Target, an ABM domain-containing protein from Sphingomonadales: MQNLVFVRFFPKEGAFDRVKAILETMVENTRTEPGCLVYDLYEVKDPEGNGGVLGLVEQYRDDAALLAHREYQYYKDYRATIMDYLRAPIEVNLLNPIDVR

Starting binder, a nanobody of 121 residues: QVQLQESGGGLVQAGGSLRLSCAASGRGHRMIFMGWYRQAPGKERELVATIFSDGGTDYADSVRGRFTIARDNAKNTVYLQMNSLNPEDTAVYYCNAVMLNLRTGGVKNYWGQGTQVTVSS

In silico complex, binder last:
């Protein structure tokens, strides 16, 4: 079963670009993982175009690949470092497919 | 290991200028961003200025137009030029760096020891 993950980050006031810079390193690192199918970074905007939230769309080959992702030292380092720049916990949503192409 | 060394603090009259520097040592590391925070007595540490690896900068509203952050790419050193200083700028200034370890891919926060800036009226 493919693991699709939606993640949102809520930077502190003035920290958007610092959070983005940290996440860009994770994009590079995670895309080298054999079990990673998708690891894409987005700005999340409301309908008026106001931003301030970063989002990841992640997809892994299986549950084992997702677990392996979380065992890399660079994953642990980024989680510890990025928390200093966030005003709220990282929001993680795991999606099981129901009707996907 | 990454070490940060700050210099350039001191005592200055209001309206004067100071230049802080922060040198990052650490072979095999690349800057993601560096900058300064400051902490006045009895207050929380606040962001002053940030410079990113692509040269982009950001400033606290209280210092915009008076302070300029710049990087010497050849020396992995960041400078904060502080002009038109006033007594409210008095604080300990801390260098901050977020660095990528090129060997491991890890990204970590580093802090300097702090340098005192005192602005007399």

The site is mostly helical. It comprises target residues Asp17, Arg18, Ala21, Ile22, Thr25 and Asn29, a later stretch bearing Tyr74, Asp77, Tyr78, Thr81, Asp84 and Tyr85, and the loop residues Gly14 and Ala15. The nanobody's CDR1, CDR2 and framework gather around the first group, while its CDR3 reaches both helical stretches. Numbering is sequential along each chain and follows no antibody scheme. All structures and outcomes here come from computation, and no affinity has been measured. Each mutant is made from, and compared with, the best design so far, called the parent sequence.

The Lys108Gly mutation in CDR3 produces looser predicted binding than the parent sequence. The lysine packs against target Asp77, a suitable partner for its positive charge, whereas glycine only grazes target Thr81. Elsewhere, binder Asn96 gains hydrogen bonds to target Arg18 and Tyr85, but binder Leu47 leaves Arg18 and binder Asp58 approaches the like-charged target Asp17. The cost may therefore reflect both the missing side chain and this rearrangement.

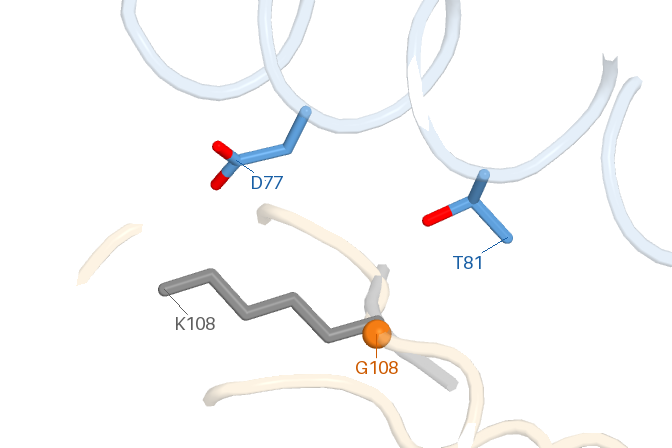
Lys108Gly with target Asp77 and Thr81; in the close-ups, the old side chain is gray, the new one orange and the target's residues blue. Only one of the repeated predictions is pictured each time, with dashes for its possible hydrogen bonds; the description keeps to bonds found in a majority of the models.

With Val107Tyr, the predicted affinity falls sharply. This CDR3 valine rests on target Thr25 while its backbone hydrogen-bonds to target Thr81. The mutant has no reliable modelled pose, but a phenol ring is plausibly too large to fit between the two helical stretches.

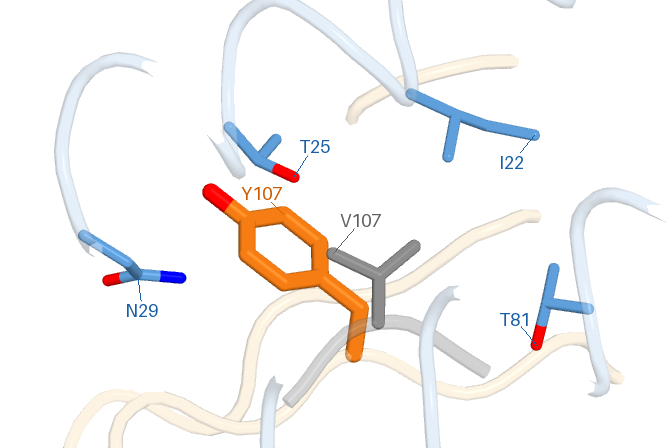
Val107Tyr, overlaid on the parent pose, with target Ile22, Thr25, Asn29 and Thr81.

The computed effect of Phe33Val in CDR1 is strongly unfavorable for binding. The phenylalanine lies against target Arg18, Ala21, Ile22 and Tyr85, bridging both halves of the site. Valine probably cannot span that surface, and the mutant cannot be placed on the target with confidence.

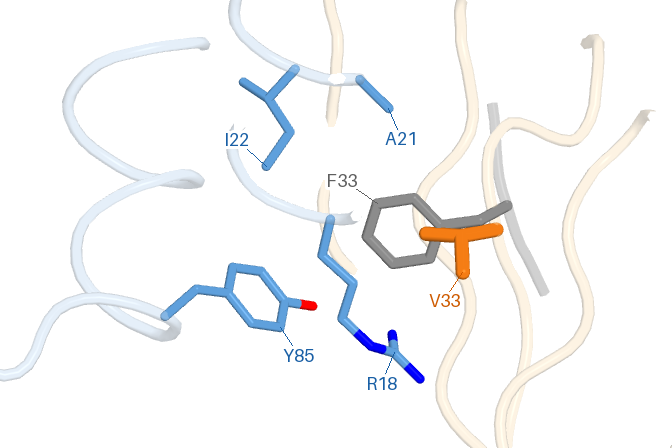
Phe33Val with target Arg18, Ala21, Ile22 and Tyr85.

Asn96Thr, at the base of CDR3, produces much looser predicted binding and an uncertain pose. The asparagine only brushes target Tyr85, so its contacts do little to explain the size of the loss.

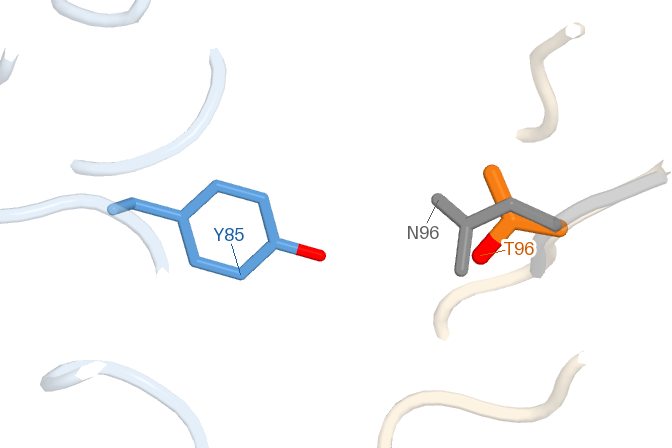
Asn96Thr, overlaid on the parent pose, with target Tyr85.

With Gly106Ile, also in CDR3, the modelled affinity drops steeply and no dependable complex emerges. The glycine makes glancing contact with target Tyr74 and Asp77. A branched side chain may crowd that helix or restrict a backbone shape that glycine readily adopts.

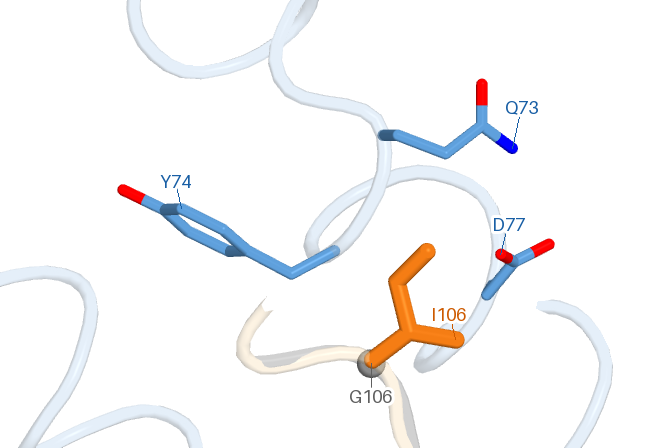
Gly106Ile with target Gln73, Tyr74 and Asp77.

The Asn109Met mutation is predicted to be highly unfavorable for binding. This CDR3 asparagine hydrogen-bonds to target Asp84 and Tyr85 and also packs against the tyrosine. Methionine is longer and lacks the amide that makes those bonds, which may be why the mutant finds no convincing pose.

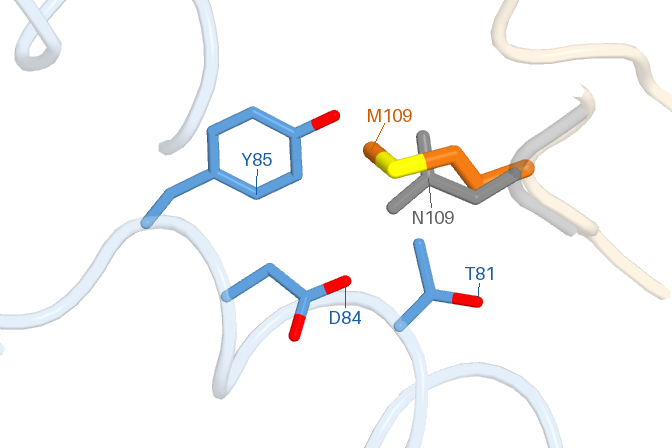
Asn109Met, overlaid on the parent pose, with target Thr81, Asp84 and Tyr85.

Ile32Val in CDR1 produces tighter predicted binding. Valine keeps the isoleucine's contacts with target Ala21 and Thr25, and binder Val98 and Val107 now pack against target Thr81. Removing a methylene group may let the neighboring CDR3 settle closer to the target. This mutant becomes the parent sequence.

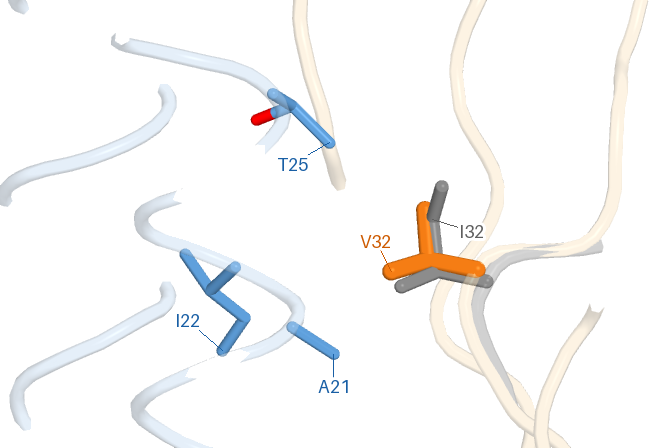
Ile32Val with target Ala21, Ile22 and Thr25.

With Met99Leu, the computed affinity stays about where it was. Neither side chain at this CDR3 position keeps up a contact with the target, consistent with an exchange of hydrophobic residues outside the interface. The parent sequence retains methionine.

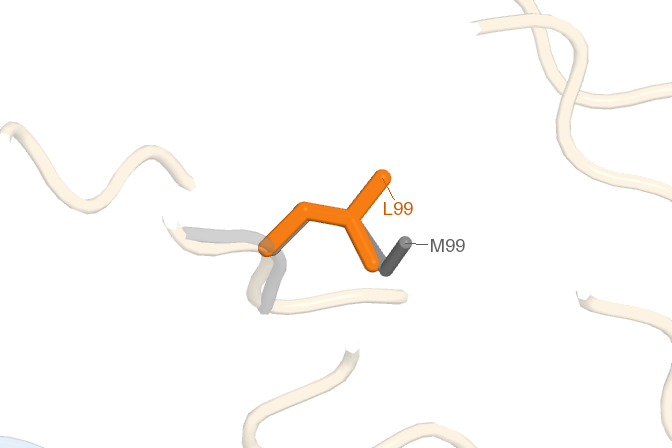
Met99Leu, with no target residue near enough to be drawn.

The predicted effect of Phe33Trp is strongly unfavorable, and the pose is unresolved. Tryptophan preserves aromatic character, but its larger ring system may not fit where phenylalanine meets target Arg18, Ala21, Ile22 and Tyr85. Together with the valine mutant, this suggests a close requirement for size and shape.

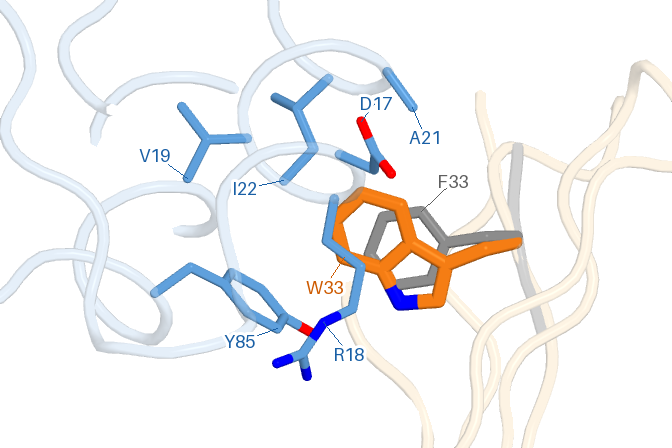
Phe33Trp, overlaid on the parent pose, with target Asp17, Arg18, Val19, Ala21, Ile22 and Tyr85.

Asn96Asp produces much tighter predicted binding. Where asparagine only skims target Tyr85, aspartate forms a salt bridge with target Arg18, although binder Asn109 stops packing against Tyr85. The two side chains are nearly identical in shape, so the added negative charge is the likely source of the gain. Asp96 is carried forward with Val32 in the new parent sequence.

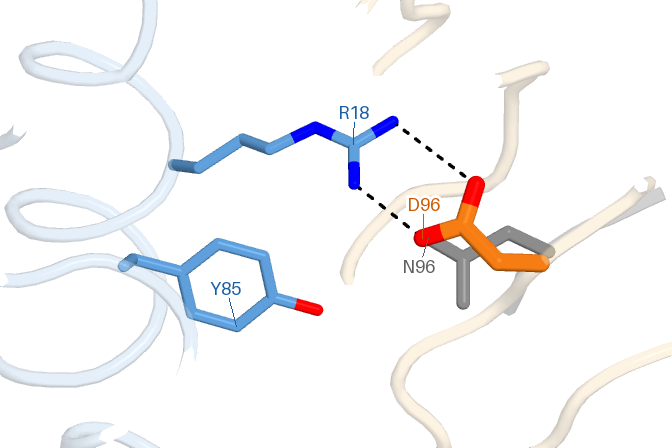
Asn96Asp with target Arg18 and Tyr85.

With Gly106Val, the predicted affinity falls markedly. Valine packs against target Gln73, Tyr74 and Asp77, a surface that glycine scarcely reaches, but the adjacent binder Val107 loses its packing on target Thr81. As with isoleucine, added bulk appears to disturb the loop, and the new contacts do not compensate.

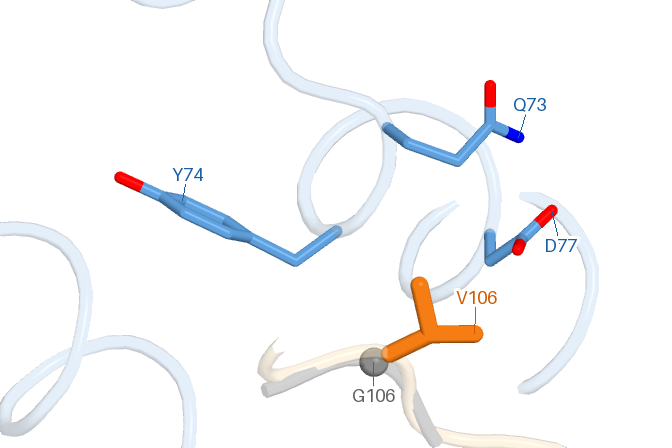
Gly106Val with target Gln73, Tyr74 and Asp77.

The modelled effect of Val107Arg is very unfavorable for binding. In the current parent sequence, the valine sits against target Thr25, Tyr78 and Thr81 and retains its backbone hydrogen bond to Thr81. Arginine, like tyrosine, yields no trustworthy pose, presumably because this uncharged niche suits a compact side chain.

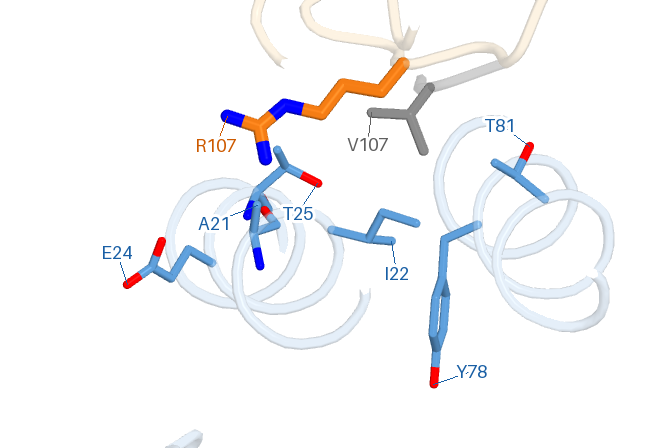
Val107Arg, overlaid on the parent pose, with target Ala21, Ile22, Glu24, Thr25, Tyr78 and Thr81.

Asp96Arg produces far looser predicted binding, with no well-defined complex. The mutation removes the partner of target Arg18 and substitutes a long side chain of the same charge as that arginine. Repulsion and crowding are both plausible, and the results at this position point to a short, acidic residue.

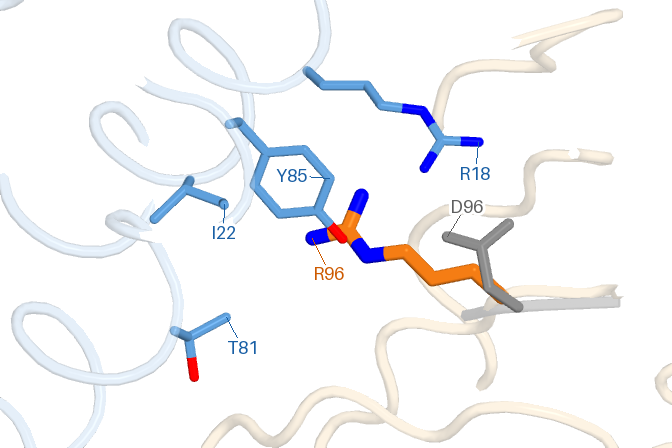
Asp96Arg, overlaid on the parent pose, with target Arg18, Ile22, Thr81 and Tyr85.

With Val98Phe in CDR3, the computed affinity falls. Valine packs against target Thr81 and Tyr85, while phenylalanine keeps Thr81 and exchanges Tyr85 for Ile22. Binder Phe33 also loses Tyr85, and binder Val107 picks up target Asp77 at the expense of both its packing and its backbone hydrogen bond with Thr81. The ring seems to displace its neighbors.

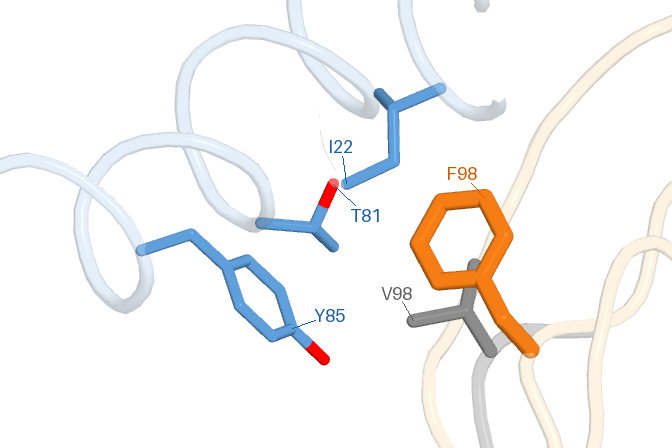
Val98Phe with target Ile22, Thr81 and Tyr85.

Val32Met is predicted to be unfavorable for binding. Methionine keeps target Ala21 and Thr25 and extends to Ile22, but binder Phe33 parts from target Tyr85 and binder Val98 from target Thr81. Since valine also outperforms isoleucine, a longer side chain here probably holds the binder away from the later helical stretch.

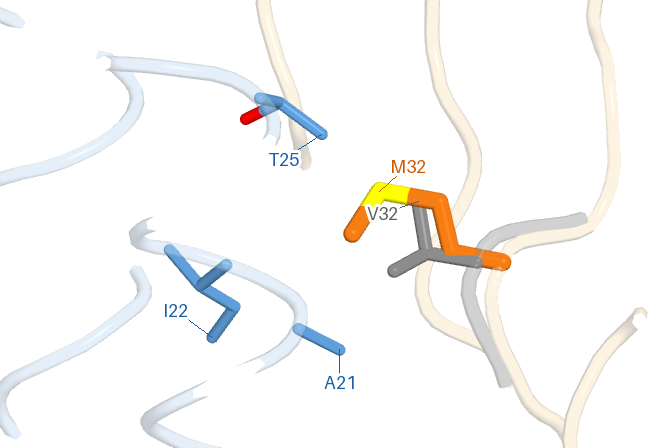
Val32Met with target Ala21, Ile22 and Thr25.

Phe33Pro produces much looser predicted binding, and its position on the target is uncertain. Proline is unlikely to cover target Arg18, Ala21, Ile22 and Tyr85 as the aromatic ring does, and it may also distort the CDR1 backbone.

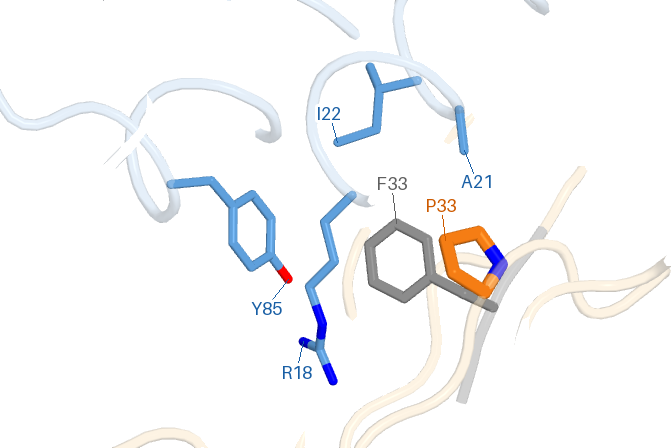
Phe33Pro, overlaid on the parent pose, with target Arg18, Ala21, Ile22 and Tyr85.

With Asn109His, the modelled affinity drops substantially. The asparagine in this parent sequence hydrogen-bonds to target Tyr85. Histidine bonds to and packs against both Asp84 and Tyr85 of the target, and binder Tyr37 regains a hydrogen bond to target Arg18 seen in the starting design. These richer contacts do not explain the loss, although both histidine and methionine are bulkier than asparagine.

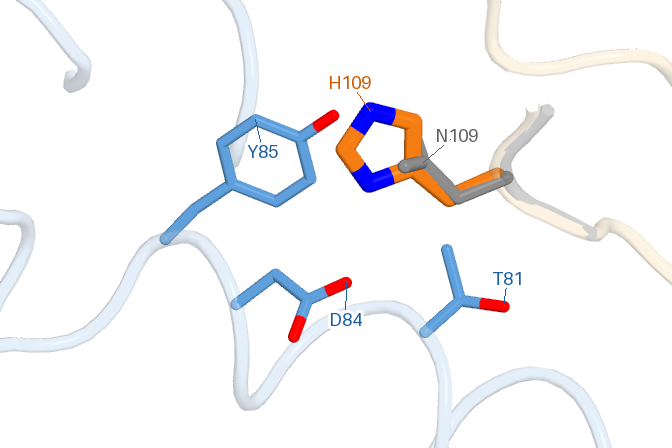
Asn109His with target Thr81, Asp84 and Tyr85.

The predicted effect of Asp58Glu in CDR2 is roughly neutral for binding. The aspartate lies near the like-charged target Asp17, and glutamate adds packing against that residue while preserving the charge. Any repulsion presumably persists, and the parent sequence keeps aspartate.

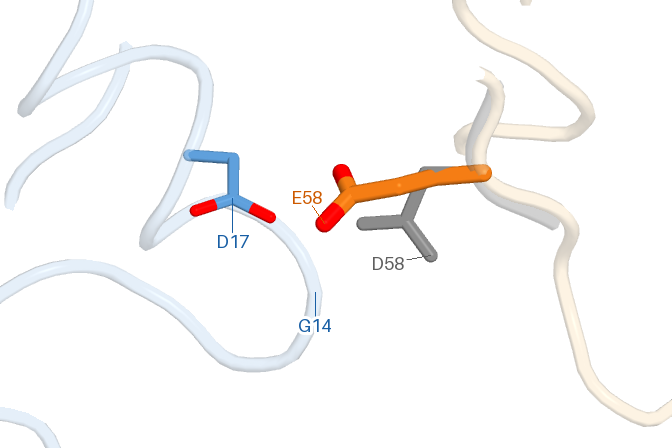
Asp58Glu with target Gly14 and Asp17.

The best design overall carries Ile32Val and Asn96Asp. It has a confidently modelled interface and is predicted to bind far better than the starting nanobody.

Final sequence: QVQLQESGGGLVQAGGSLRLSCAASGRGHRMVFMGWYRQAPGKERELVATIFSDGGTDYADSVRGRFTIARDNAKNTVYLQMNSLNPEDTAVYYCDAVMLNLRTGGVKNYWGQGTQVTVSS

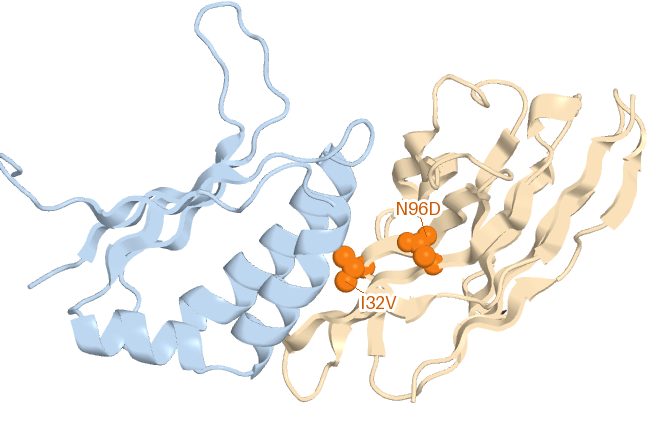
The final complex, with the target in pale blue, the binder in pale orange and the side chains that differ from the start as orange spheres.

For this target, the predictions favor a binder organized around its Arg18. That arginine is best met by a short acidic side chain at binder position 96, with binder Leu47, Thr50 and Phe52 packed around it and Thr50 adding a hydrogen bond, although those supporting positions are untested. Phenylalanine is preferred at binder position 33, where it spans target Arg18, Ala21, Ile22 and Tyr85. Compact valines suit binder positions 32, 98 and 107, which together cover target Ala21, Thr25, Tyr78, Thr81 and Tyr85. In CDR3, the favored arrangement also keeps glycine at 106, lysine over glycine at 108, asparagine at 109 for target Tyr85, and the backbone hydrogen bonds from Gly105 to target Asn29 and from Val107 to target Thr81.

Binder positions 58 and 99 tolerate the conservative exchanges tried. The predictions disfavor threonine or arginine at 96, the smaller and larger replacements tried for Phe33, and extra bulk at 32, 98, 106, 107 and 109. At this site, a larger side chain can make new contacts and still lower the predicted affinity, often while its neighbors lose theirs.